# Substitutions in a minibinder against a Pseudomonas PAAR domain-containing protein

The target was a PAAR domain-containing protein from Pseudomonas, possibly a single domain of the full protein.

Target sequence: MLPLVRVGDSMSPFGGEVLEGHYEAFGQPVACVGDQARCELHGLTHIAEGTSVAIMDGKLVALHGHECDCGCTLVSSLAASFMVVAP

Starting sequence of the 94-residue helical minibinder: SKQSLLSLLLIYALYLEDLIEAFKKSKEGSPEQRIEYLEKILNALSMILDSTHKTAEKMADDPEIKQVEIDLSMKTTNLMEEAIDLIKEIRKNQ

A model of the two together, with the target as the first chain:
């Protein structure tokens, strides 16, 4: 399963930062569809994609690789911890 | 319910359980590589356990959430103990 995205997480390929989230997982607010982000190229944007398996207050939780309205993707800071590679 | 985050933490714990089960069926890698892999799984489980407790504190008034916290904490702790035992076995045979 791909890791969740939180406030402070970056964007690909141009860089960026997730600005808005709710509740807290692993020390930072969790980002959902509709939450605001800033893309380094496109400016202010919103998260457009999320998972139907985790819904918080009617909003889908965003995961690593999900898209914003600008077409860029979210990069989870939890990827190193939860995308464990077998030997 | 307000347990969506705890449900997500459970999904992560189940994923890590699957990795441990696959690890038990494989002999791939050096002892050092196998220990390093298990230590990464341990770290992820520790993060899940800590987040489970913090999330449950914010929702402490709901008995359903309390039961989910107990069940998830027990599963996470049991998986951590299993990973530790596996590390000990690898080190014993070096």
């Amino acid at each position: 399963m791909l890791p969740l995205v939180r406030v402070g997480d970056s964007m690909s390929p141009f860089g960026g930062e997730v600005l808005e989230g709710h509740y807290e997982a692993f020390g930072q607010p969790v980002a959902c569809v509709g939450d605001q982000a800033r893309c380094e190229l496109h400016g202010l944007t919103h998260i457009a994609e999320g998972t139907s398996v985790a819904i918080m207050d009617g909003k889908l939780v965003a995961l690593h690789g999900h898209e914003c309205d600008c077409g860029c993707t979210l990069v989870s800071s939890l990827a190193a911890s939860f995308m464990v590679v077998a030997p | 319910s307000k347990q969506s985050l705890l449900s997500l933490l459970l999904i992560y714990a189940l994923y890590l359980e699957d990795l441990i089960e696959a690890f038990k069926k494989s002999k791939e890698g050096s002892p050092e590589q196998r220990i390093e892999y298990l230590e990464k799984i341990l770290n992820a489980l520790s993060m899940i356990l800590d987040s489970t407790h913090k999330t449950a504190e914010k929702m402490a008034d709901d008995p359903e959430i309390k039961q989910v916290e107990i069940d998830l904490s027990m599963k996470t702790t049991n998986l951590m103990e299993e990973a530790i035992d596996l590390i000990k076995e690898i080190r014993k045979n070096q």

The site on the target was largely hydrophobic and built mostly from loops. It included the N-terminal residues Met1 to Leu4, the stretches Tyr23 to Phe26 and Val53 to Asp57, and the C-terminal residues Ser81 to Pro87.

All structures and outcomes described here were computed, and none was measured. Each mutant was made from the best design so far and compared with it, beginning with the starting design, which the model could not place reliably on the target.

## Lys40Gln and Ile48Arg

The mutant carrying Lys40Gln and Ile48Arg was less likely to bind, by the model, and was dropped. Helix 2 lost a positive charge at one position and gained one in place of a hydrophobic side chain at another. Neither design had a dependable pose, so contacts offered no explanation.

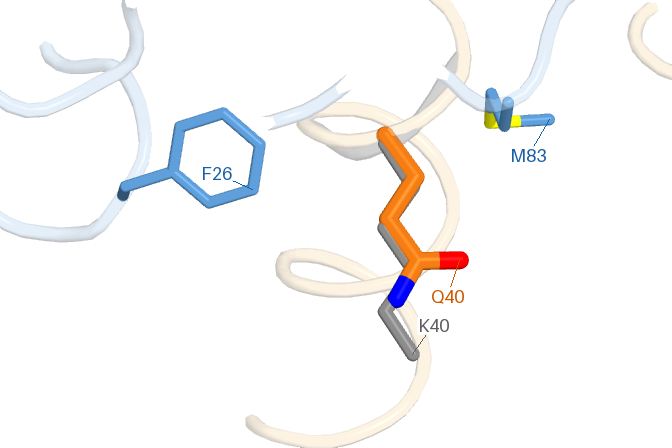
Lys40Gln near target Phe26 and Met83, with the old binder laid onto the new pose, the old side chain gray, the new one orange and target residues blue. Each close-up shows one of several predicted models, with close polar atoms joined by dashes; some don't hold up in repeat predictions, and the text doesn't count them.

## Leu5Lys, Ile11Tyr, Ile48Tyr and Met59Arg

Together, Leu5Lys, Ile11Tyr, Ile48Tyr and Met59Arg lowered the predicted likelihood of binding. They put charged or aromatic side chains in place of aliphatic ones in helices 1 and 2 and a loop. The binder's placement remained uncertain, and the starting design was retained.

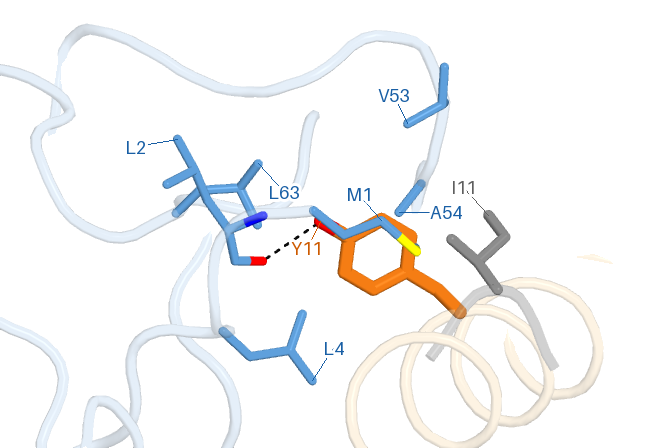
Ile11Tyr with target Met1, Leu2, Leu4, Val53, Ala54 and Leu63.

## Leu9Met

Leu9Met made the design far more likely to bind, by the model, and was carried forward. The binder now took a defined pose, with helices 1 and 2 against the target. Met9, in helix 1, only grazed target Ala25 and Phe26. Flexible, unbranched methionine may have fitted there more easily than leucine, although such light contact did not account for the size of the gain.

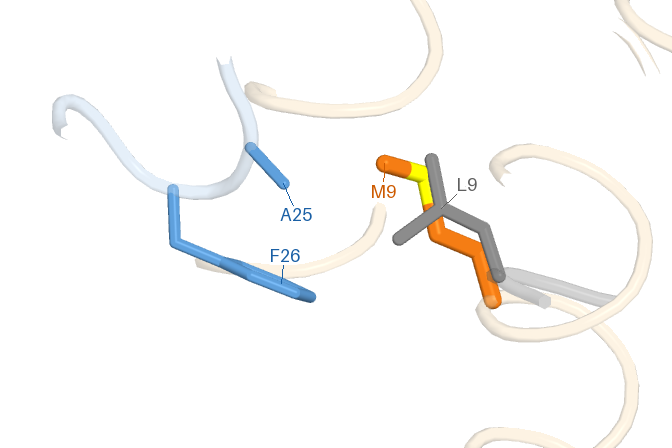
Leu9Met beside target Ala25 and Phe26.

## Leu14Met

With Leu14Met, the modelled likelihood of binding was about the same, and the substitution was not kept. Neither side chain at this helix 1 position made steady contact with the target. Elsewhere, binder Leu8 gained packing on target Val61 while binder Leu16 lost it on target Phe82, changes that may have offset each other.

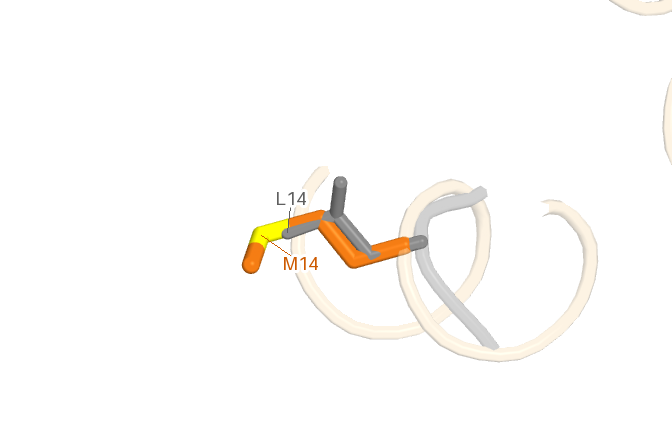
Leu14Met, with no target residue close enough to be drawn.

## Ser7Asn

The Ser7Asn mutant was predicted to be less likely to bind, leaving the Leu9Met mutant as the best design so far. Neither polar side chain engaged the target consistently from this position in helix 1. Binder Ile11 gained packing against target Met1, which did not explain the decline.

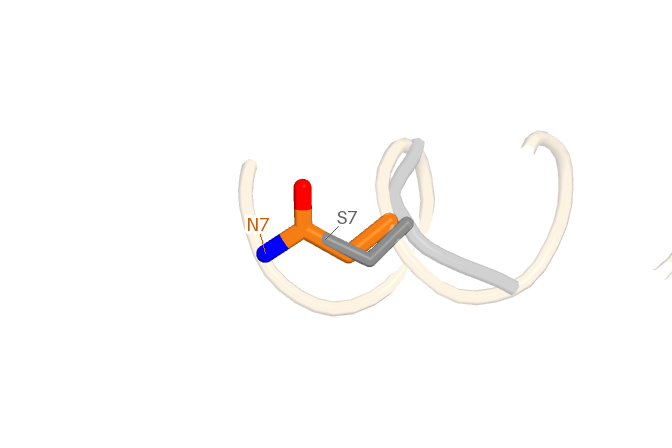
Ser7Asn, with no target residue near enough to show.

## Tyr12Trp and Ile48Val

Tyr12Trp with Ile48Val left the design far less likely to bind, by the model, and both were discarded. Tyr12 in helix 1 had rested against target Met1, Pro3, Phe26 and Phe82 and hydrogen-bonded to the backbone of target Leu4. Ile48 in helix 2 had packed against the same phenylalanines. The mutant had no reliable pose. Tryptophan is bulkier than tyrosine and lacks its hydroxyl, while valine is shorter than isoleucine, so either could have disturbed this cluster.

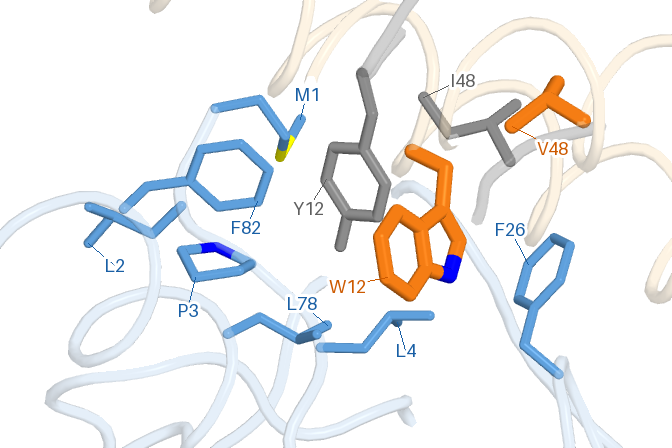
Tyr12Trp and Ile48Val among target residues including Met1, Pro3, Leu4, Phe26 and Phe82.

## Ser7Asn, Met9Phe, Leu14Met and Ala83Val

Combining Ser7Asn, Met9Phe, Leu14Met and Ala83Val raised the predicted likelihood of binding, and all four were carried forward. Phe9 packed against target Ala25 and Phe26, which methionine had only brushed, and Asn7 hydrogen-bonded to the backbone of target Val53. Binder Met14 and Val83, the latter in helix 3, made no steady target contact. Binder Leu8 gained packing on target Val53, Val61 and Leu63, whereas binder Ser1 lost its backbone hydrogen bond with target Ile55 and binder Leu16 left target Phe82.

An aromatic ring beside target Phe26 was a plausible source of the gain, since Ser7Asn and Leu14Met had not helped singly. Met9Phe was not tested alone, however, so the credit belonged to the set.

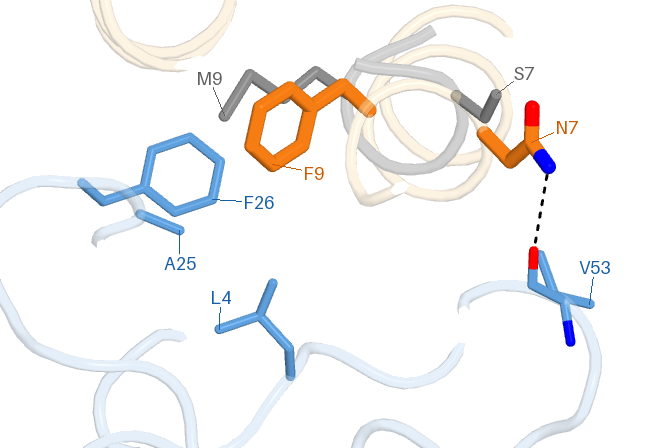
Met9Phe and Ser7Asn with target Leu4, Ala25, Phe26 and Val53.

## Tyr37Phe

By the model, the Tyr37Phe mutant was about as likely to bind as the best design so far, which stayed in place. Both rings at this helix 2 position lay along the target's C-terminal Val84, Val85, Ala86 and Pro87. The tyrosine hydroxyl therefore appeared to add little against this nonpolar stretch.

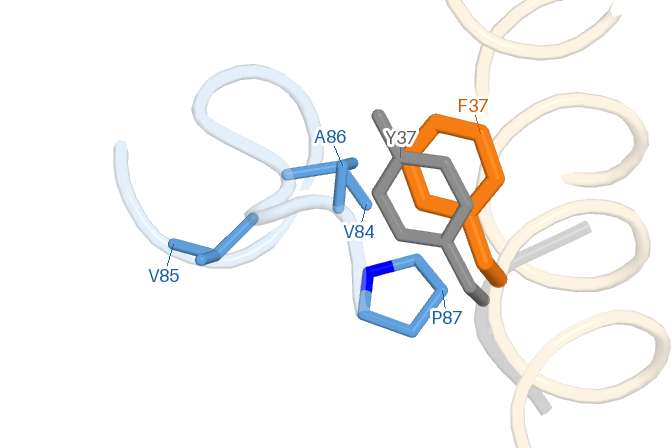
Tyr37Phe alongside target Val84 to Pro87.

## Lys40Arg and Val68Thr

Binding became less likely in the model with Lys40Arg and Val68Thr, and the pair was set aside. Lys40 in helix 2 had packed against target Val84, whereas Arg40 hydrogen-bonded to the backbone of target Ala80. Position 68 in helix 3 stayed out of steady contact.

Binder Ser1 regained its bond with target Ile55 and binder Lys2 met target Tyr23, but binder Asn7 lost its bond to target Val53 and binder Leu8 lost packing on target Val53 and Val61. The new contacts may not have made up for the lost nonpolar packing, though neither substitution was isolated.

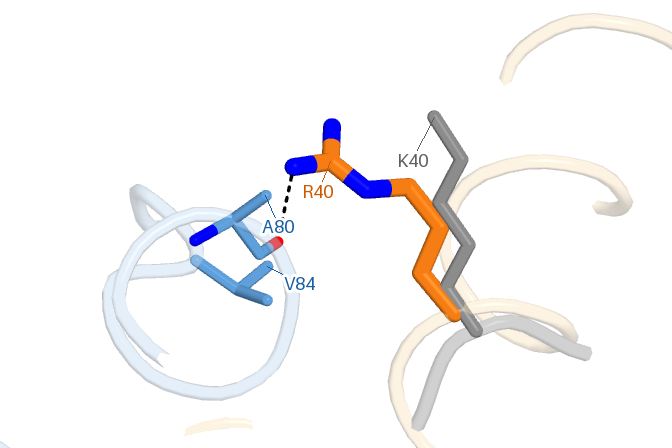
Lys40Arg with target Ala80 and Val84.

## Leu5Tyr, Leu19Tyr, Tyr37Phe and Ala44Ser

The model rated the mutant with Leu5Tyr, Leu19Tyr, Tyr37Phe and Ala44Ser far less likely to bind, and it was dropped. Binder Leu5 had contacted target Val30 and Met56, Leu19 had skimmed target Val84, Tyr37 had lined the target's tail, and Ala44 had sat against target Phe82. No dependable pose remained. Because Tyr37Phe alone was tolerated, suspicion fell on the added bulk at positions 5 and 19 or the new hydroxyl at position 44.

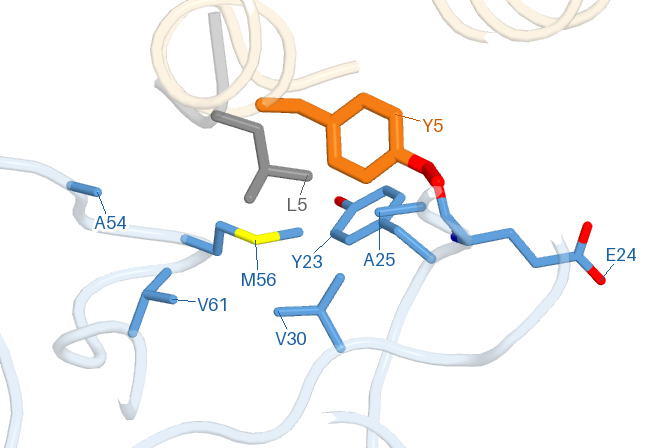
Leu5Tyr with target residues including Tyr23, Ala25, Val30 and Met56.

## Val68Thr and Glu81Ser

Val68Thr and Glu81Ser gave a mutant more likely to bind, by the model, and it became the best design so far. Neither helix 3 position made steady target contact before or after. Binder Ser1 recovered its backbone bond with target Ile55, and binder Leu16 returned to target Phe82. Meanwhile, binder Leu5, Asn7 and Leu8 lost contacts with target Val30, Val53 and Val61, respectively. Any effect was presumably indirect, and these mixed changes did not clearly explain it.

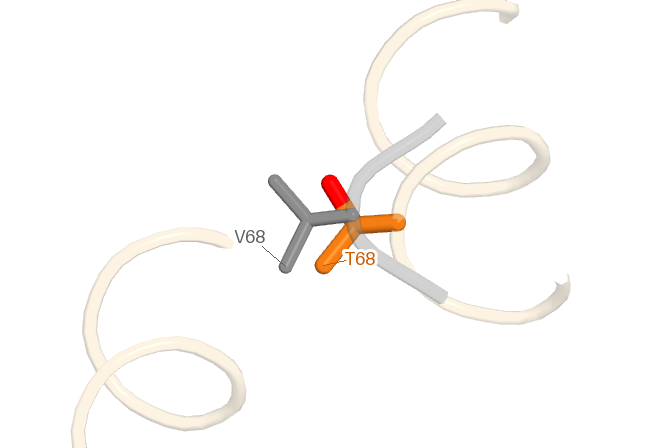
Val68Thr, with no target residue within drawing range.

## Ser4Phe, Leu8Met, Phe9Met and Leu16Trp

The predicted likelihood of binding fell sharply with Ser4Phe, Leu8Met, Phe9Met and Leu16Trp, and none was kept. All lay on the contact face of helix 1. Binder Ser4 had touched target Ala54 and hydrogen-bonded to the backbone of target Ile55. Leu8 had packed against target Leu4, Val53 and Ala54, Phe9 against target Ala25 and Phe26, and Leu16 against target Phe82. The mutant could not be placed with confidence, perhaps because so much of a close-fitting surface was reshaped at once.

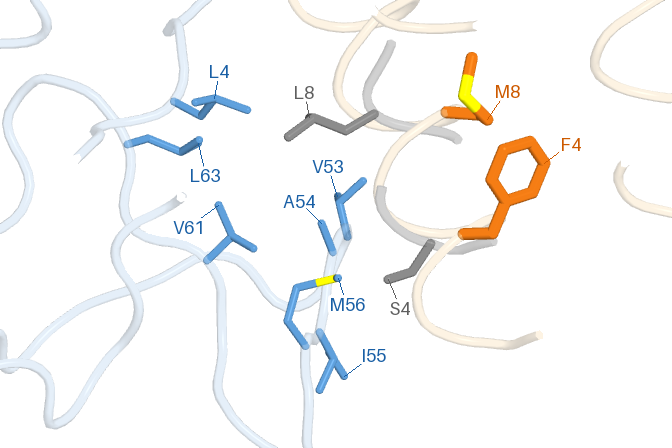
Leu8Met and Ser4Phe near target Leu4 and Val53 to Met56, with the mutant laid onto the earlier design's pose.

## Tyr12Trp

On its own, Tyr12Trp made binding far less likely in the model, so tyrosine was retained. Its ring had lain against target Met1, Pro3 and Phe26, and the residue had hydrogen-bonded to the backbone of target Leu2 and Leu4. With tryptophan the defined pose was lost. This suggested that the site needed tyrosine's particular ring size, its hydroxyl, or both.

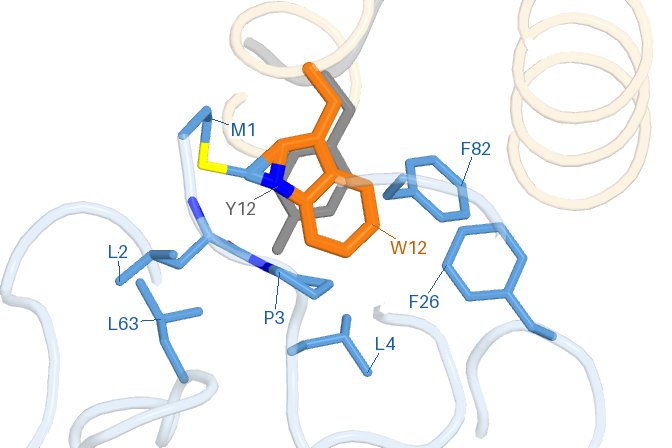
Tyr12Trp with target Met1 to Leu4, Phe26, Leu63 and Phe82.

## Tyr37Leu

The Tyr37Leu mutant was far less likely to bind, by the model, and was rejected. Leucine still reached target Val84 and Pro87 but no longer Val85 and Ala86. Binder Lys40 also lost its packing on target Val84, although binder Tyr15 gained a hydrogen bond to that residue's backbone. As phenylalanine had been tolerated earlier, the extended target tail appeared to need a broad, flat ring more than hydrophobicity alone.

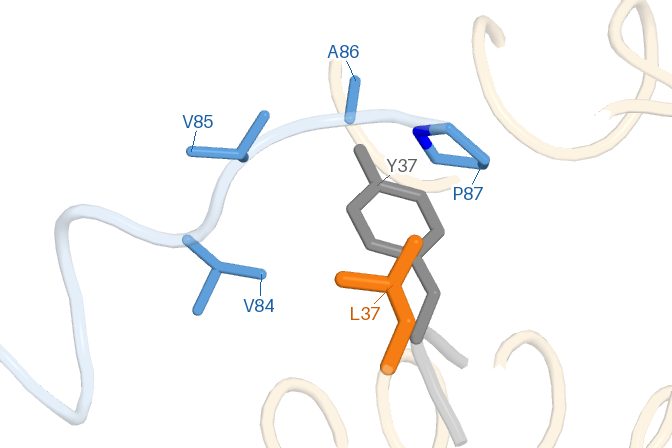
Tyr37Leu alongside target Val84 to Pro87.

## Leu8Tyr, Tyr12Ile, Tyr15Val and Tyr37Trp

Leu8Tyr, Tyr12Ile, Tyr15Val and Tyr37Trp together greatly reduced the modelled likelihood of binding and were discarded. Binder Tyr12 and Tyr15 had both packed against target Met1, Leu8 against target Leu4, Val53 and Ala54, and Tyr37 against the target's tail. The mutant's placement was uncertain. Losing the ring and hydroxyl of Tyr12 was one plausible cause, but the smaller residue at 15 or larger ones at 8 and 37 could also have contributed.

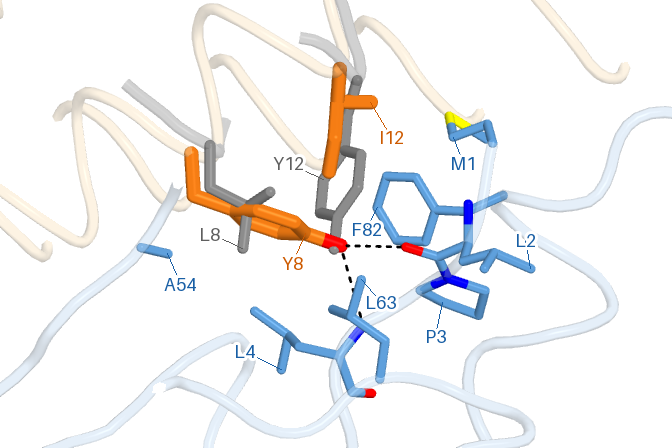
Leu8Tyr and Tyr12Ile with target Met1 to Leu4, Ala54, Leu63 and Phe82.

## Phe9Ala and Arg34Met

With Phe9Ala and Arg34Met, the design was predicted to be far less likely to bind and was not pursued. Binder Phe9 had covered target Ala25 and Phe26, while Arg34 in helix 2 had only just reached target Pro87. No reliable pose survived. Cutting the ring back to a methyl group seemed the likelier cause, though the two substitutions were not separated.

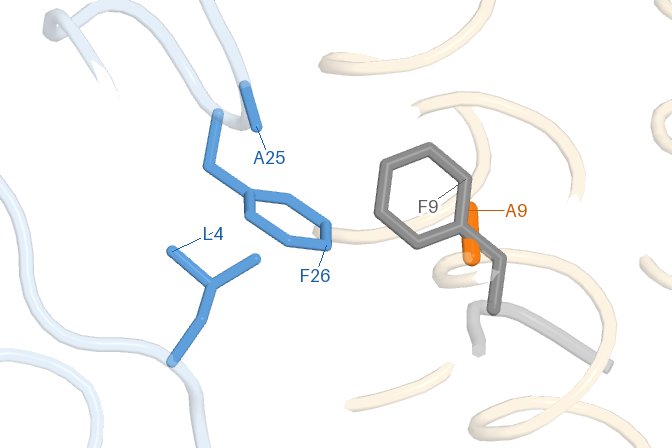
Phe9Ala with target Leu4, Ala25 and Phe26.

## Asn43Tyr and Ile48Tyr

The model found binding much less likely with Asn43Tyr and Ile48Tyr, and neither helix 2 substitution was kept. Asn43 had lightly touched target Ser81, whereas Tyr43 made no steady contact. Ile48 had packed against both target Phe26 and Phe82. Tyr48 kept target Phe26 but exchanged Phe82 for Met83, also hydrogen-bonding to its backbone. The binder's pose changed, possibly because the earlier arrangement could not accommodate the larger side chains.

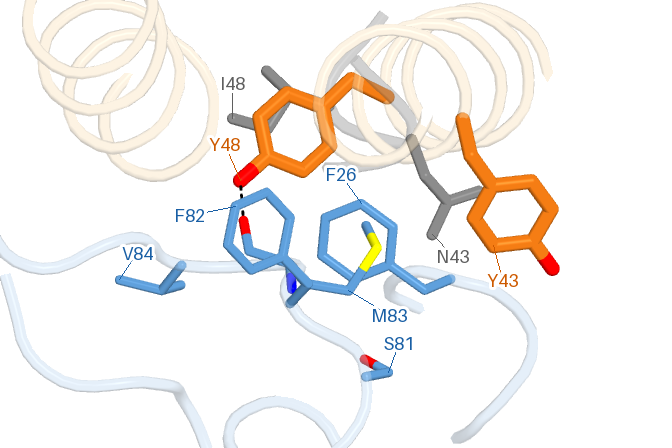
Ile48Tyr and Asn43Tyr with target Phe26 and Ser81 to Val84.

## Leu8Met

Leu8Met alone left the design far less likely to bind, by the model, and leucine stayed. Of target Leu4, Val53 and Ala54, methionine held only Ala54. Binder Ser4 also lost packing on target Ala54, and binder Tyr12 lost its bond to target Leu2. New contacts from binder Leu5 to target Ala25 and binder Tyr12 to target Phe82 apparently did not compensate. Branched leucine probably filled this hydrophobic patch better than a linear chain of similar size.

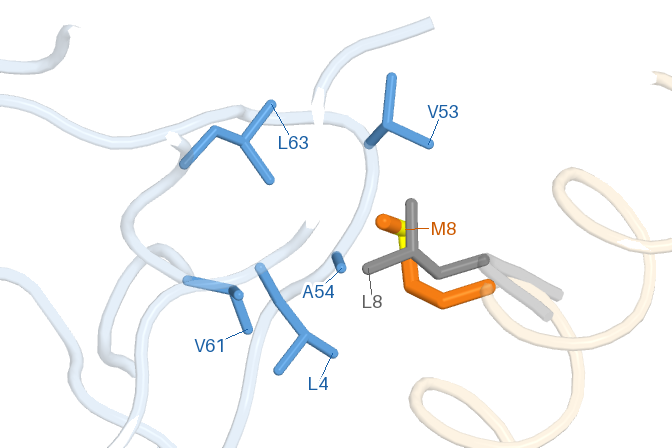
Leu8Met with target Leu4, Val53, Ala54, Val61 and Leu63.

## Ser4Thr and Leu16Val

The mutant with Ser4Thr and Leu16Val was less likely to bind in the model and was not adopted. Thr4 lacked serine's hydrogen bond to target Ile55 and only brushed target Val53 to Met56, while the shorter Val16 lost steady contact with target Phe82. The backbone bond with target Ile55 passed from binder Ser1 to Gln3, and binder Leu5 and Leu8 gained packing on target Val30 and Val61, respectively. Either beta-branched residue might have shifted how helix 1 sat.

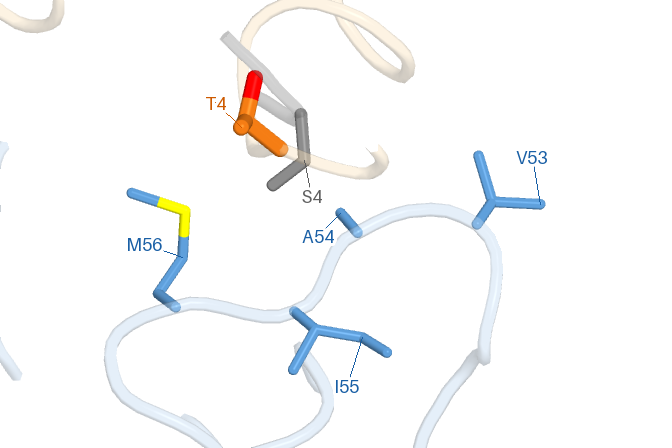
Ser4Thr beside target Val53 to Met56.

## The final design

The best design overall was the one obtained on adding Val68Thr and Glu81Ser. It differed from the start by Ser7Asn, Leu9Phe, Leu14Met, Val68Thr, Glu81Ser and Ala83Val. By the model, it was far more likely to bind than the starting design, and its interface was predicted with confidence.

Final sequence: SKQSLLNLFLIYAMYLEDLIEAFKKSKEGSPEQRIEYLEKILNALSMILDSTHKTAEKMADDPEIKQTEIDLSMKTTNLMSEVIDLIKEIRKNQ

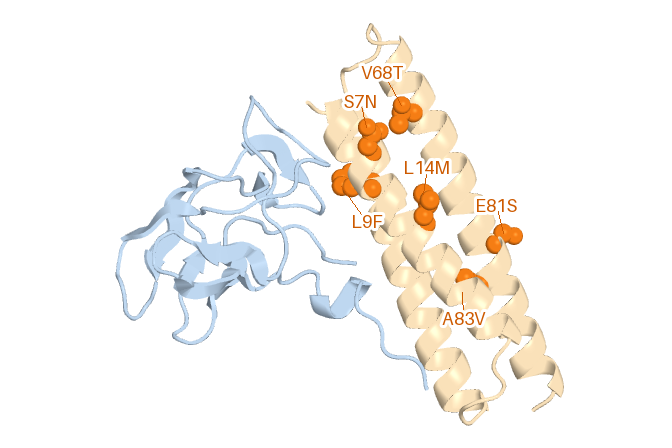
The whole final complex, with the target pale blue, the binder pale orange and side chains that differ from the start as orange spheres.

## What this target wants from a binder

The predictions favored a largely hydrophobic face on helices 1 and 2, with hydrogen bonds directed at the target's backbone. In helix 1, they favored tyrosine at position 12 against the target's N-terminus, leucine at 8 against target Leu4, Val53 and Ala54, and phenylalanine at 9 against target Ala25 and Phe26, where methionine had also outperformed leucine. Binder Ser1 and the small, polar Ser4 bonded to target Ile55, while binder Leu5, Tyr15 and Leu16 covered target Met56, Met1 and Phe82, respectively.

In helix 2, the predictions favored tyrosine or phenylalanine at position 37 along the target's tail, with Lys40 beside target Val84. Nonpolar binder Ala44, Met47 and Ile48 gathered around target Phe82, and binder Ser51 bonded to the backbone of target Phe26.

The clearest substitutions to avoid were Tyr12Trp, Tyr37Leu and Leu8Met, each of which alone sharply lowered the predicted likelihood of binding. Aromatic residues at binder positions 4, 5, 8, 16 and 48, alanine at 9 and arginine at 40 were also disfavored, although they were tested only in combinations. In the model, keeping a contact residue hydrophobic was not enough unless its shape also suited the target.